# A nanobody on a mixed greasy and charged surface: design notebook

The target is the dinitrogenase iron-molybdenum cofactor biosynthesis protein, which is tied to building the metal cofactor of nitrogenase. The site poses a double problem: a helix offers greasy side chains beside charged ones, while neighboring strands and loops offer backbone and more charge. A binder must bury grease in one place and pair charges in another. Every structure and every binding outcome here is computed, and no experiment stands behind any of them.

Target, possibly one domain of the full protein: MKIAFATEENKGIESMLAYHFGRCPYYVFVDVRGTEVKSTETKENPFFNSHEPGVAPKFIANEKAEIIIAGGMGPRAIEWFKNLGVKAITTRPRKIKDILQDYFDGNL

Starting binder, a nanobody: QVQLQESGGGLVQAGGSLRLSCAKSGRNTLILARGWFRQAPGKEREFVAAIDLELNTTNYADSVKGRFTILRDKGMNTAYLQMNSLEPEDTAVYYCAASSSTDVLVRESTFWGQGTQVTVSS

In silico complex, binder last:
Amino acid sequence: MKIAFATEENKGIESMLAYHFGRCPYYVFVDVRGTEVKSTETKENPFFNSHEPGVAPKFIANEKAEIIIAGGMGPRAIEWFKNLGVKAITTRPRKIKDILQDYFDGNL
Amino acid sequence: QVQLQESGGGLVQAGGSLRLSCAKSGRNTLILARGWFRQAPGKEREFVAAIDLELNTTNYADSVKGRFTILRDKGMNTAYLQMNSLEPEDTAVYYCAASSSTDVLVRESTFWGQGTQVTVSS
């Protein structure tokens, strides 16, 4: 299972979650098996300065993420993710490793 | 809590091979590293091998480098230690470890199995 996080940093699993899924400098993709990390990959957001709708959701879907997590996203982004088959989750910004633990605990 | 169960230990002649297995169960704690340690009678527990799961990098004690390989089953929540060219000095209780840190040496973040005996005869 692959989870995408919108992040403010390129520090892998220690990165802080970004306040907005599309205005973040980075995405961290975490591939998990059960509760064990298989790999991580950080990509710069190629659409950081873009205003074109749907480009960031398509990018995340094309990376094969099943879930996107960010501090916030607008209703259009939520609709894009729904149509692309990506589960969208918003939560308070904190280290993504802690968010991932909350996800495994059923608290997200 | 995280529970670890080793298997695959036993008696083997020098030059032989064994594969240890470590199955993880229990609480859904995020795991960022897997490792193996060993303790010979009258000695302190020593590091053998580890894998950093975020970076997918391995590290080995000098005494086992080239002979031992840490592996993971991609489809199952199990880590392995393949031990080749075994020597009598490899005789020890082997412990598997799993950590919520990328470094298995961070004691407060690391969980241990009960150990499995490996005995290498001359």

Residues are numbered sequentially along each chain. In the starting model, the binder's first loop (CDR1) does most of the work. Its Leu30 sits against Lys97, Leu100 and Phe104 of the target helix, its Ile31 pairs backbone to backbone with target Thr35 and Val37, and its Arg34 forms a salt bridge with target Glu36. In CDR2, Leu53 and Glu54 cover the target's strand and loop residues. The starting binder is the first working design.

## Step 1: S100K

Once S100K is made, the binder is predicted to grip the target about as tightly as the working design does, which stays as it was. Ser100, in CDR3, only grazes target Lys97, and Lys100 makes no lasting contact. Like charges may keep the two lysines apart, but little was at stake here.

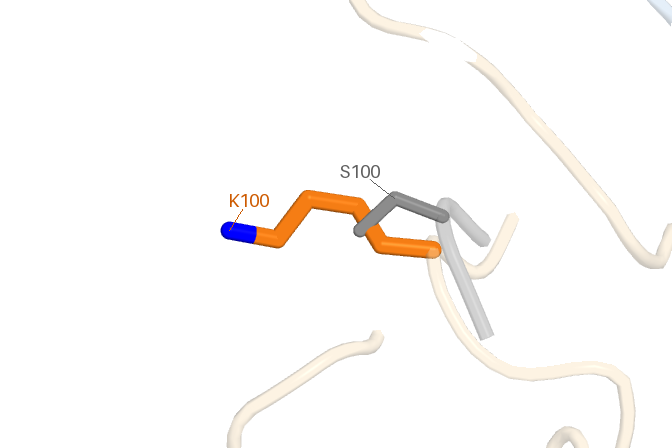
Close-up of S100K, with the old side chain in gray and the new one in orange; target residues would be blue, but none is close enough to be drawn. The close-ups each come from a single predicted structure, whose polar contacts are dashed; only those that persist from model to model count as bonds in the text.

## Step 2: N28H

N28H may render the binder equally potent, by prediction, at binding the target, so the working design is kept. Asn28, in CDR1, lies against target Thr35 and Phe104, and its backbone hydrogen-bonds to Gln101. His28 keeps the backbone bond and the Thr35 contact but loses Phe104. The retained backbone bond probably limits the cost.

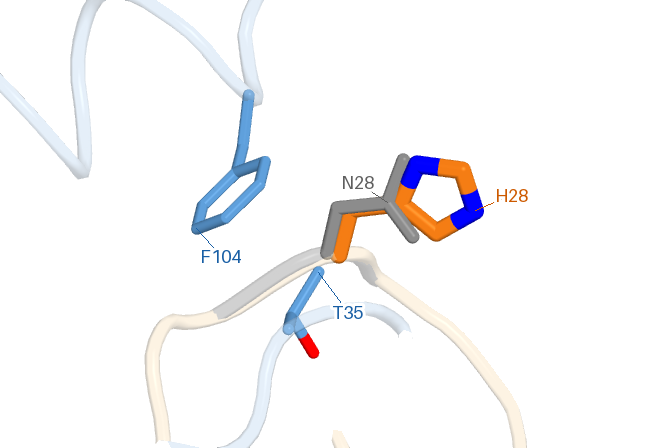
Close-up of N28H beside target Thr35 and Phe104.

## Step 3: A33G

The model suggests that A33G leaves affinity for the target higher than before, and the change is carried forward. Residue 33, in CDR1, has no steady target contact either as alanine or as glycine. Next to it, Arg34 keeps its salt bridge with target Glu36 but packs less closely on it. The contacts do not explain the gain; glycine's extra flexibility may let the loop settle better.

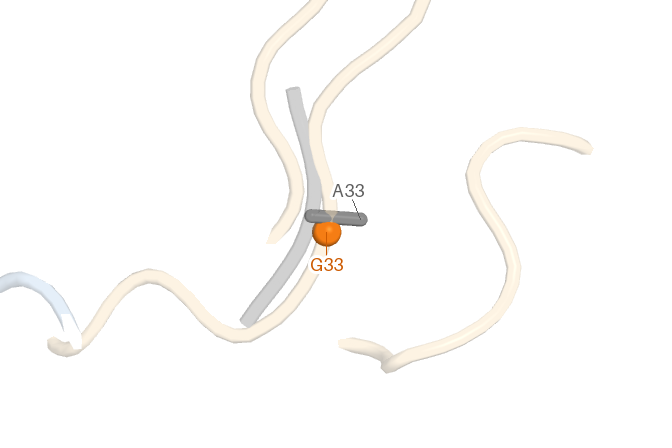
Close-up of A33G, where no target residue is close enough to be drawn.

## Step 4: L30F

Bearing the L30F substitution, the binder is predicted to bind the target far less strongly, and the change is dropped. Leu30 is the CDR1 side chain set against target Lys97, Leu100 and Phe104. With Phe30 the model yields no trustworthy placement, so no new contacts can be read. Phenylalanine is greasy too, so its larger, rigid ring is the likelier problem.

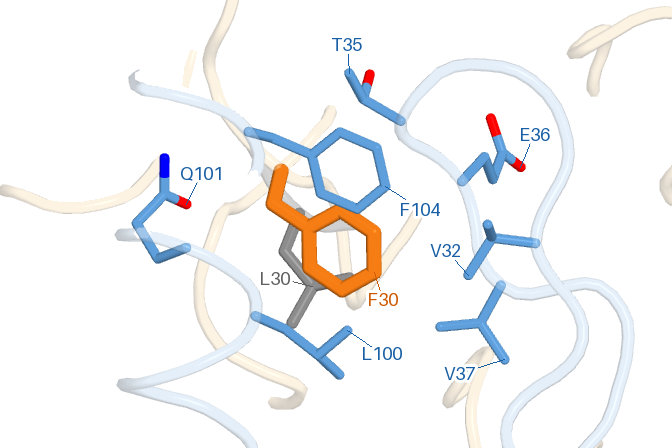
Close-up of L30F with target Val32, Thr35, Glu36, Val37, Leu100, Gln101 and Phe104.

## Step 5: L30G

The sequence containing L30G is predicted to bind the target far more loosely, so Leu30 stays. Glycine has no side chain to set against Leu100 and Phe104 of the target, and the modelled complex is again too uncertain to interpret. Losing that greasy contact is the probable cause.

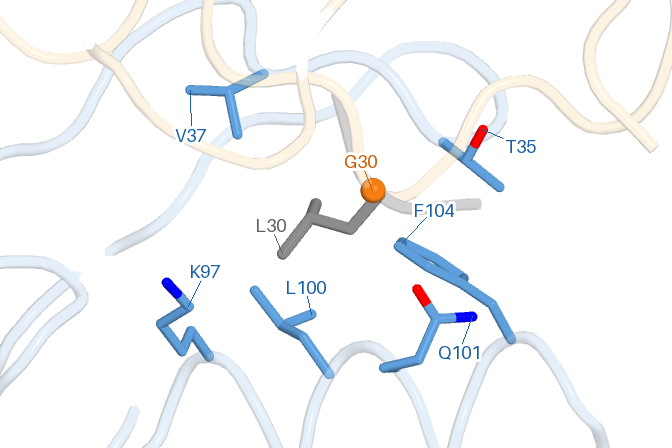
Close-up of L30G, laid onto the earlier design's pose, with target Thr35, Val37, Lys97, Leu100, Gln101 and Phe104.

## Step 6: L30P

Once L30P is made, the binder is predicted to grip the target much more loosely than the working design, which is retained. Leu30 also hydrogen-bonds through its backbone to target Gln101. Proline is both smaller and stiffer, which may upset the side-chain contact and the loop together. The model gives no dependable pose to test this.

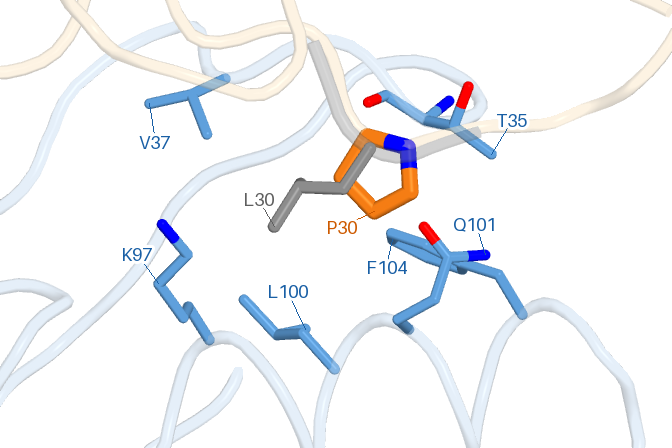
Close-up of L30P, laid onto the earlier design's pose, with target Thr35, Val37, Lys97, Leu100, Gln101 and Phe104.

## Step 7: L30V

L30V may render the binder less potent at binding the target, according to the prediction, and it is not kept. Val30 still touches Leu100 and Phe104 and holds the backbone bond to Gln101, but it gives up Lys97. Nearby binder residues even gain contacts, so the tally alone does not explain the loss. Valine's shorter side chain may simply fill the space less well.

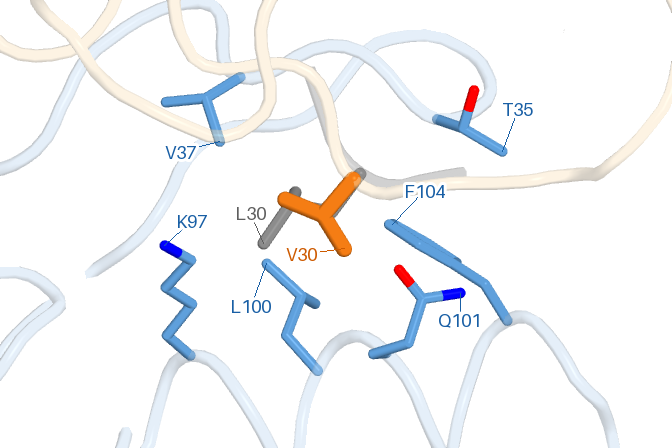
Close-up of L30V with target Thr35, Val37, Lys97, Leu100, Gln101 and Phe104.

## Step 8: R34Y with S100D

The model suggests that R34Y and S100D together leave affinity for the target far lower than before; neither is adopted. Arg34 holds a salt bridge with target Glu36, which an uncharged tyrosine cannot form. That is a plausible cause, but S100D changes CDR3 at the same time, and the pair cannot be separated here. The pose is too unsure to show new contacts.

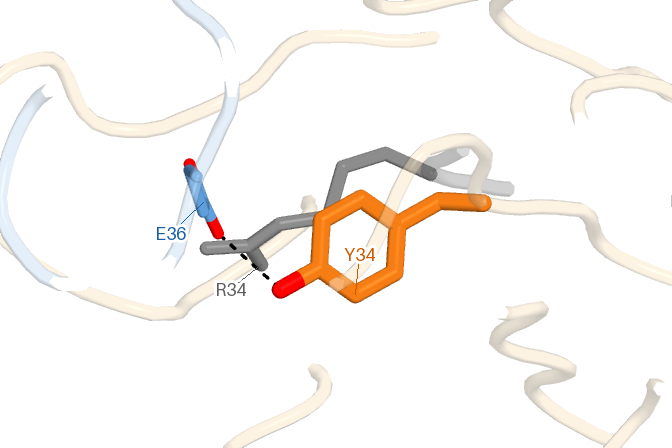
Close-up of R34Y beside target Glu36.

## Step 9: R34N

Bearing the R34N substitution, the binder is predicted to bind the target far less strongly, and Arg34 remains. This time position 34 changes alone. Asparagine is polar but uncharged and shorter, so it cannot replace the salt bridge with target Glu36, the likely reason for the loss. No reliable pose emerges.

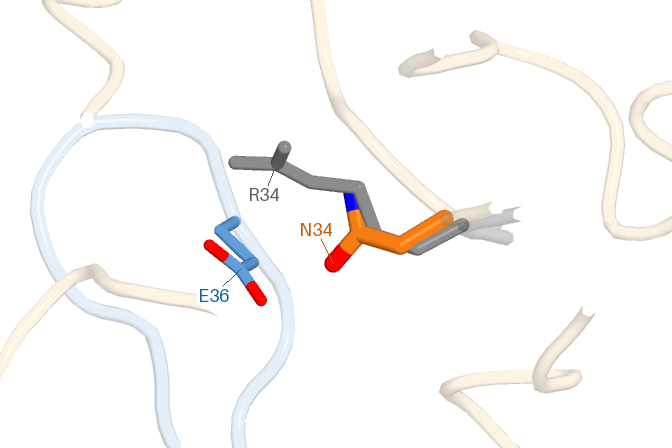
Close-up of R34N beside target Glu36.

## Step 10: N28R with S100T

The sequence containing N28R and S100T is predicted to bind the target more loosely, so both are set aside. Arg28 keeps the contact with target Thr35 and the backbone bond to Gln101, while Thr100 grazes Lys97 just as Ser100 did. One backbone bond between Ile31 and target Val37 disappears, but the same loss in step 1 came with no penalty. The contacts leave the result unexplained, and neither change can be blamed singly.

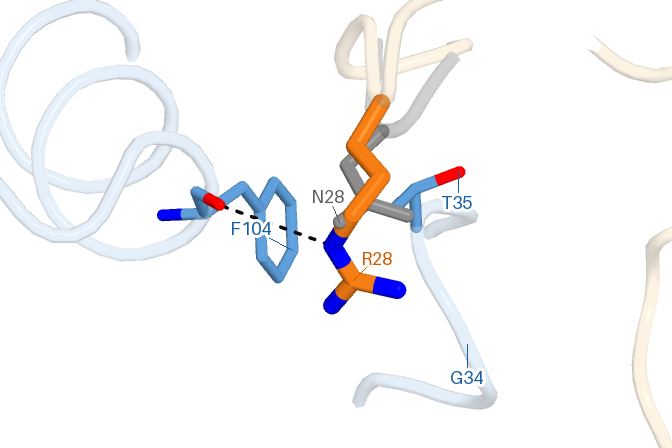
Close-up of N28R with target Gly34, Thr35 and Phe104.

## Step 11: N28Q

Once N28Q is made, the binder is predicted to grip the target more loosely than the working design does, and the change is rejected. Gln28 keeps the backbone bond to target Gln101 but no longer rests on Thr35. Glutamine has the same chemistry as asparagine on a longer, floppier chain, so the extra length may be what fits poorly.

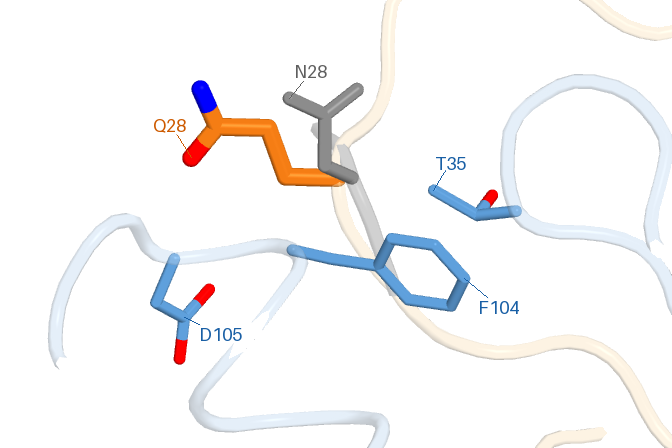
Close-up of N28Q with target Thr35, Phe104 and Asp105.

## Step 12: T29N

T29N may render the binder equally potent, by prediction, at binding the target; the working design does not change. Thr29, in CDR1, reaches target Thr35 through its backbone, and Asn29 does the same. Since the side chain takes no part in that bond, swapping one small polar group for another plausibly matters little.

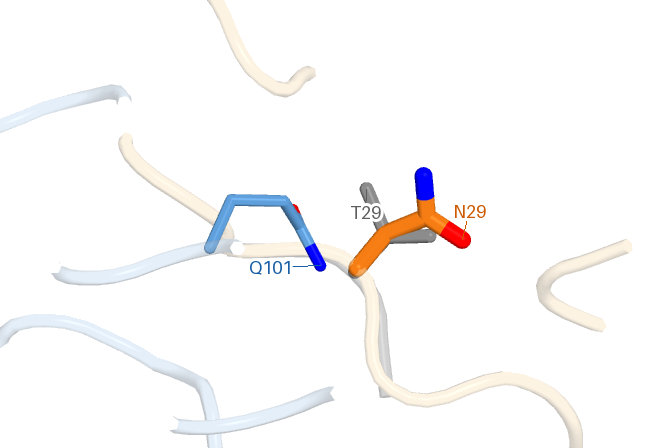
Close-up of T29N beside target Gln101.

## Step 13: T29P

The model suggests that T29P leaves affinity for the target far lower than before, and Thr29 is restored. The backbone bond to target Thr35 is what this position contributes. Proline's ring restricts the backbone, which probably disturbs the loop, though the pose is too doubtful to confirm it.

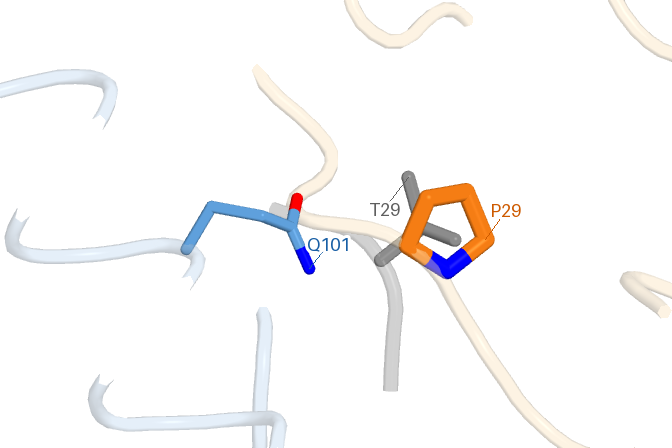
Close-up of T29P beside target Gln101.

## Step 14: R27W with N28Y

Bearing the R27W and N28Y substitutions, the binder is predicted to bind the target far less strongly, and both are discarded. Arg27, in CDR1, forms a salt bridge with target Asp105, and Asn28 touches Thr35. Two bulky aromatic rings replace them, removing a positive charge and adding size. Either effect could be responsible; the paired test cannot say which, and the new pose is not dependable.

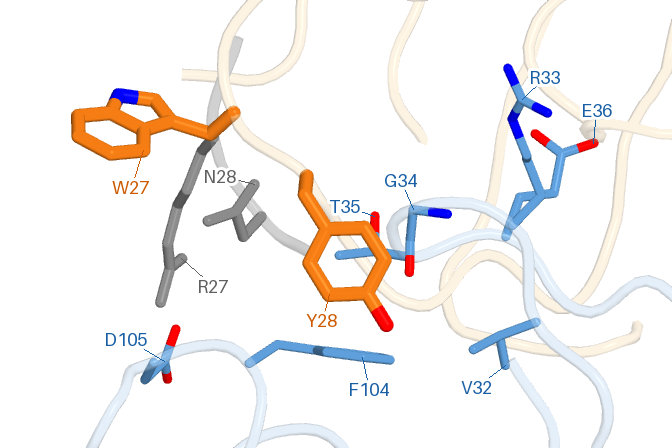
Close-up of N28Y and R27W, laid onto the earlier design's pose, with target Val32, Arg33, Gly34, Thr35, Glu36, Phe104 and Asp105.

## Step 15: R27K with E54D

The sequence containing R27K and E54D is predicted to bind the target more tightly, and both changes enter the working design. Lys27 loses the salt bridge to target Asp105 and only brushes Thr35. In CDR2, Asp54 keeps its bond to the backbone of Ile13 and gains hydrogen bonds to Thr40, while framework Lys24 gains a salt bridge with Glu36. The shorter acid may suit the Thr40 side better, but the credit belongs to the pair.

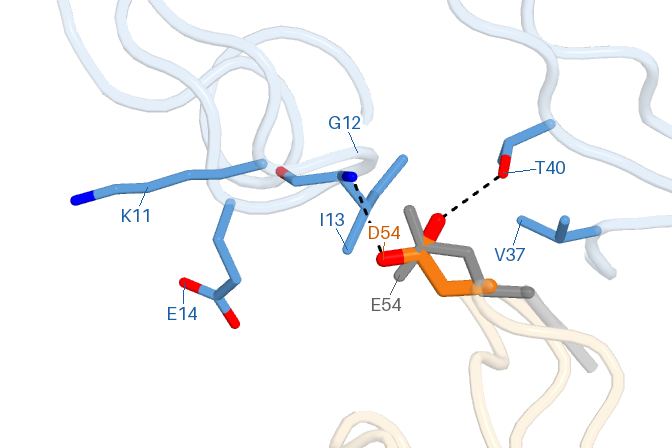
Close-up of E54D with target Lys11, Gly12, Ile13, Glu14, Val37 and Thr40.

## Step 16: T57K

Once T57K is made, the binder is predicted to grip the target about as tightly as the working design does, so it is not adopted. Neither Thr57 nor Lys57, in CDR2, has a steady target contact. Framework Lys74 loses a hydrogen bond to the backbone of target Lys38, with no evident cost. A side chain that meets nothing probably has little to offer.

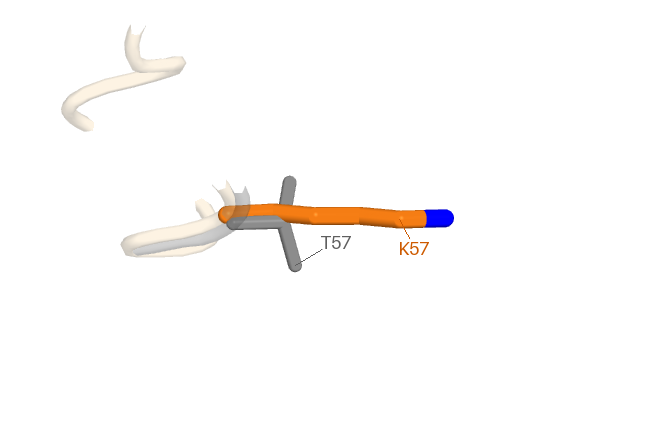
Close-up of T57K, where no target residue is close enough to be drawn.

## Step 17: S101D

S101D may render the binder more potent at binding the target, by prediction, and it joins the working design. Residue 101, in CDR3, has no steady target contact before or after. Elsewhere, Arg72 regains a salt bridge with target Glu36 and Met76 packs on Arg33, while Lys74 and Gly75 lose contacts. How Asp101 would bring this about is not visible in the contacts.

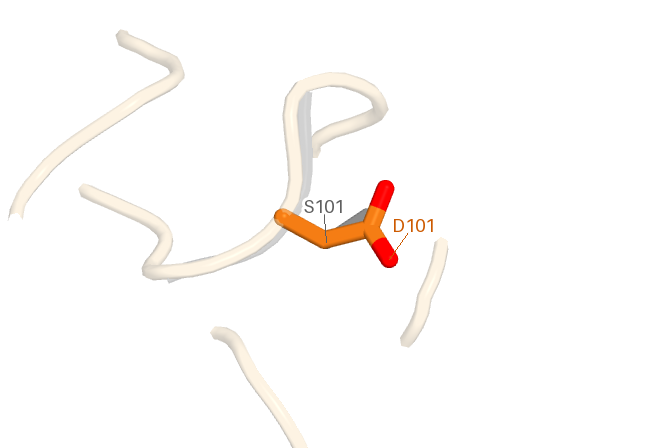
Close-up of S101D, where no target residue is close enough to be drawn.

## Step 18: L32K

The model suggests that L32K leaves affinity for the target far lower than before, and Leu32 is kept. This CDR1 leucine packs on target Ile13, Val37 and Lys97. Lysine brings a positive charge to a largely greasy spot that already holds a target lysine, a likely clash of character. The pose is too uncertain to read.

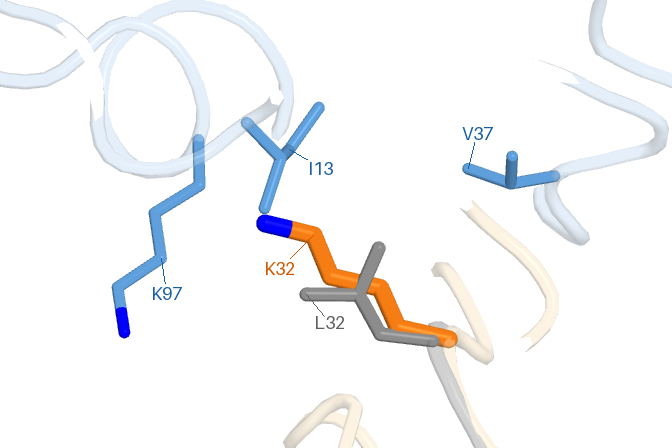
Close-up of L32K, laid onto the earlier design's pose, with target Ile13, Val37 and Lys97.

## Step 19: L30D

Bearing the L30D substitution, the binder is predicted to bind the target far less strongly, and the change is refused. Aspartate is small and charged where Leu30 meets target Leu100 and Phe104. Nearby Lys97 might have welcomed the charge, but apparently not enough to repay the lost greasy contact. Again, no pose can be trusted.

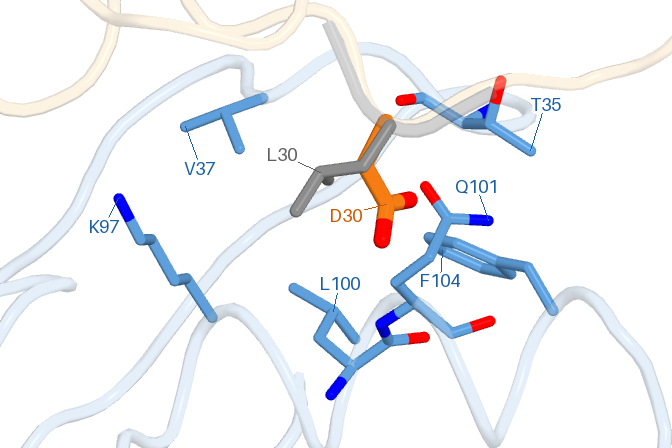
Close-up of L30D, laid onto the earlier design's pose, with target Thr35, Val37, Lys97, Leu100, Gln101 and Phe104.

## The best design and what this target wants

The best design is the one reached at step 17, carrying A33G, R27K, E54D and S101D. It is predicted to bind far more tightly than the starting binder.

Final binder: QVQLQESGGGLVQAGGSLRLSCAKSGKNTLILGRGWFRQAPGKEREFVAAIDLDLNTTNYADSVKGRFTILRDKGMNTAYLQMNSLEPEDTAVYYCAASSDTDVLVRESTFWGQGTQVTVSS

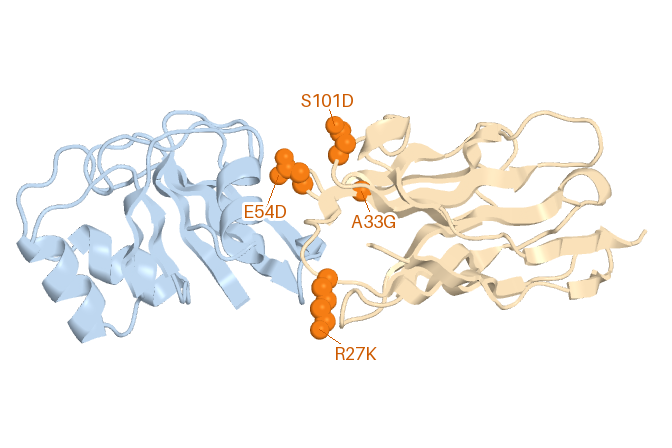
The whole final complex, with the target in pale blue, the binder in pale orange and the side chains that differ from the start as orange spheres.

The predictions favor a CDR1 that supplies both grease and charge. Position 30 needs leucine against target Leu100 and Phe104: valine is worse, while phenylalanine, glycine, proline and aspartate are all much worse. Position 32 also favors a greasy residue, with lysine the only alternative tried. Position 34 favors arginine facing target Glu36, which in the final model also pairs with Lys24 and Arg72. Asparagine alone fails there, and tyrosine fails in company with S100D.

Position 29 works through its backbone, so asparagine is tolerated but proline is best avoided. Position 28 accepts histidine but not the longer glutamine; arginine and tyrosine fared badly only alongside other changes, so their own effects remain open. In CDR2, aspartate at position 54 looks promising near target Ile13 and Thr40, though it was tested only with R27K. The salt bridge from position 27 to Asp105 appears dispensable in that pairing.

Finally, A33G and S101D are predicted to help without touching the target themselves. Positions away from the contact surface therefore deserve testing, even when the contacts cannot say why they matter.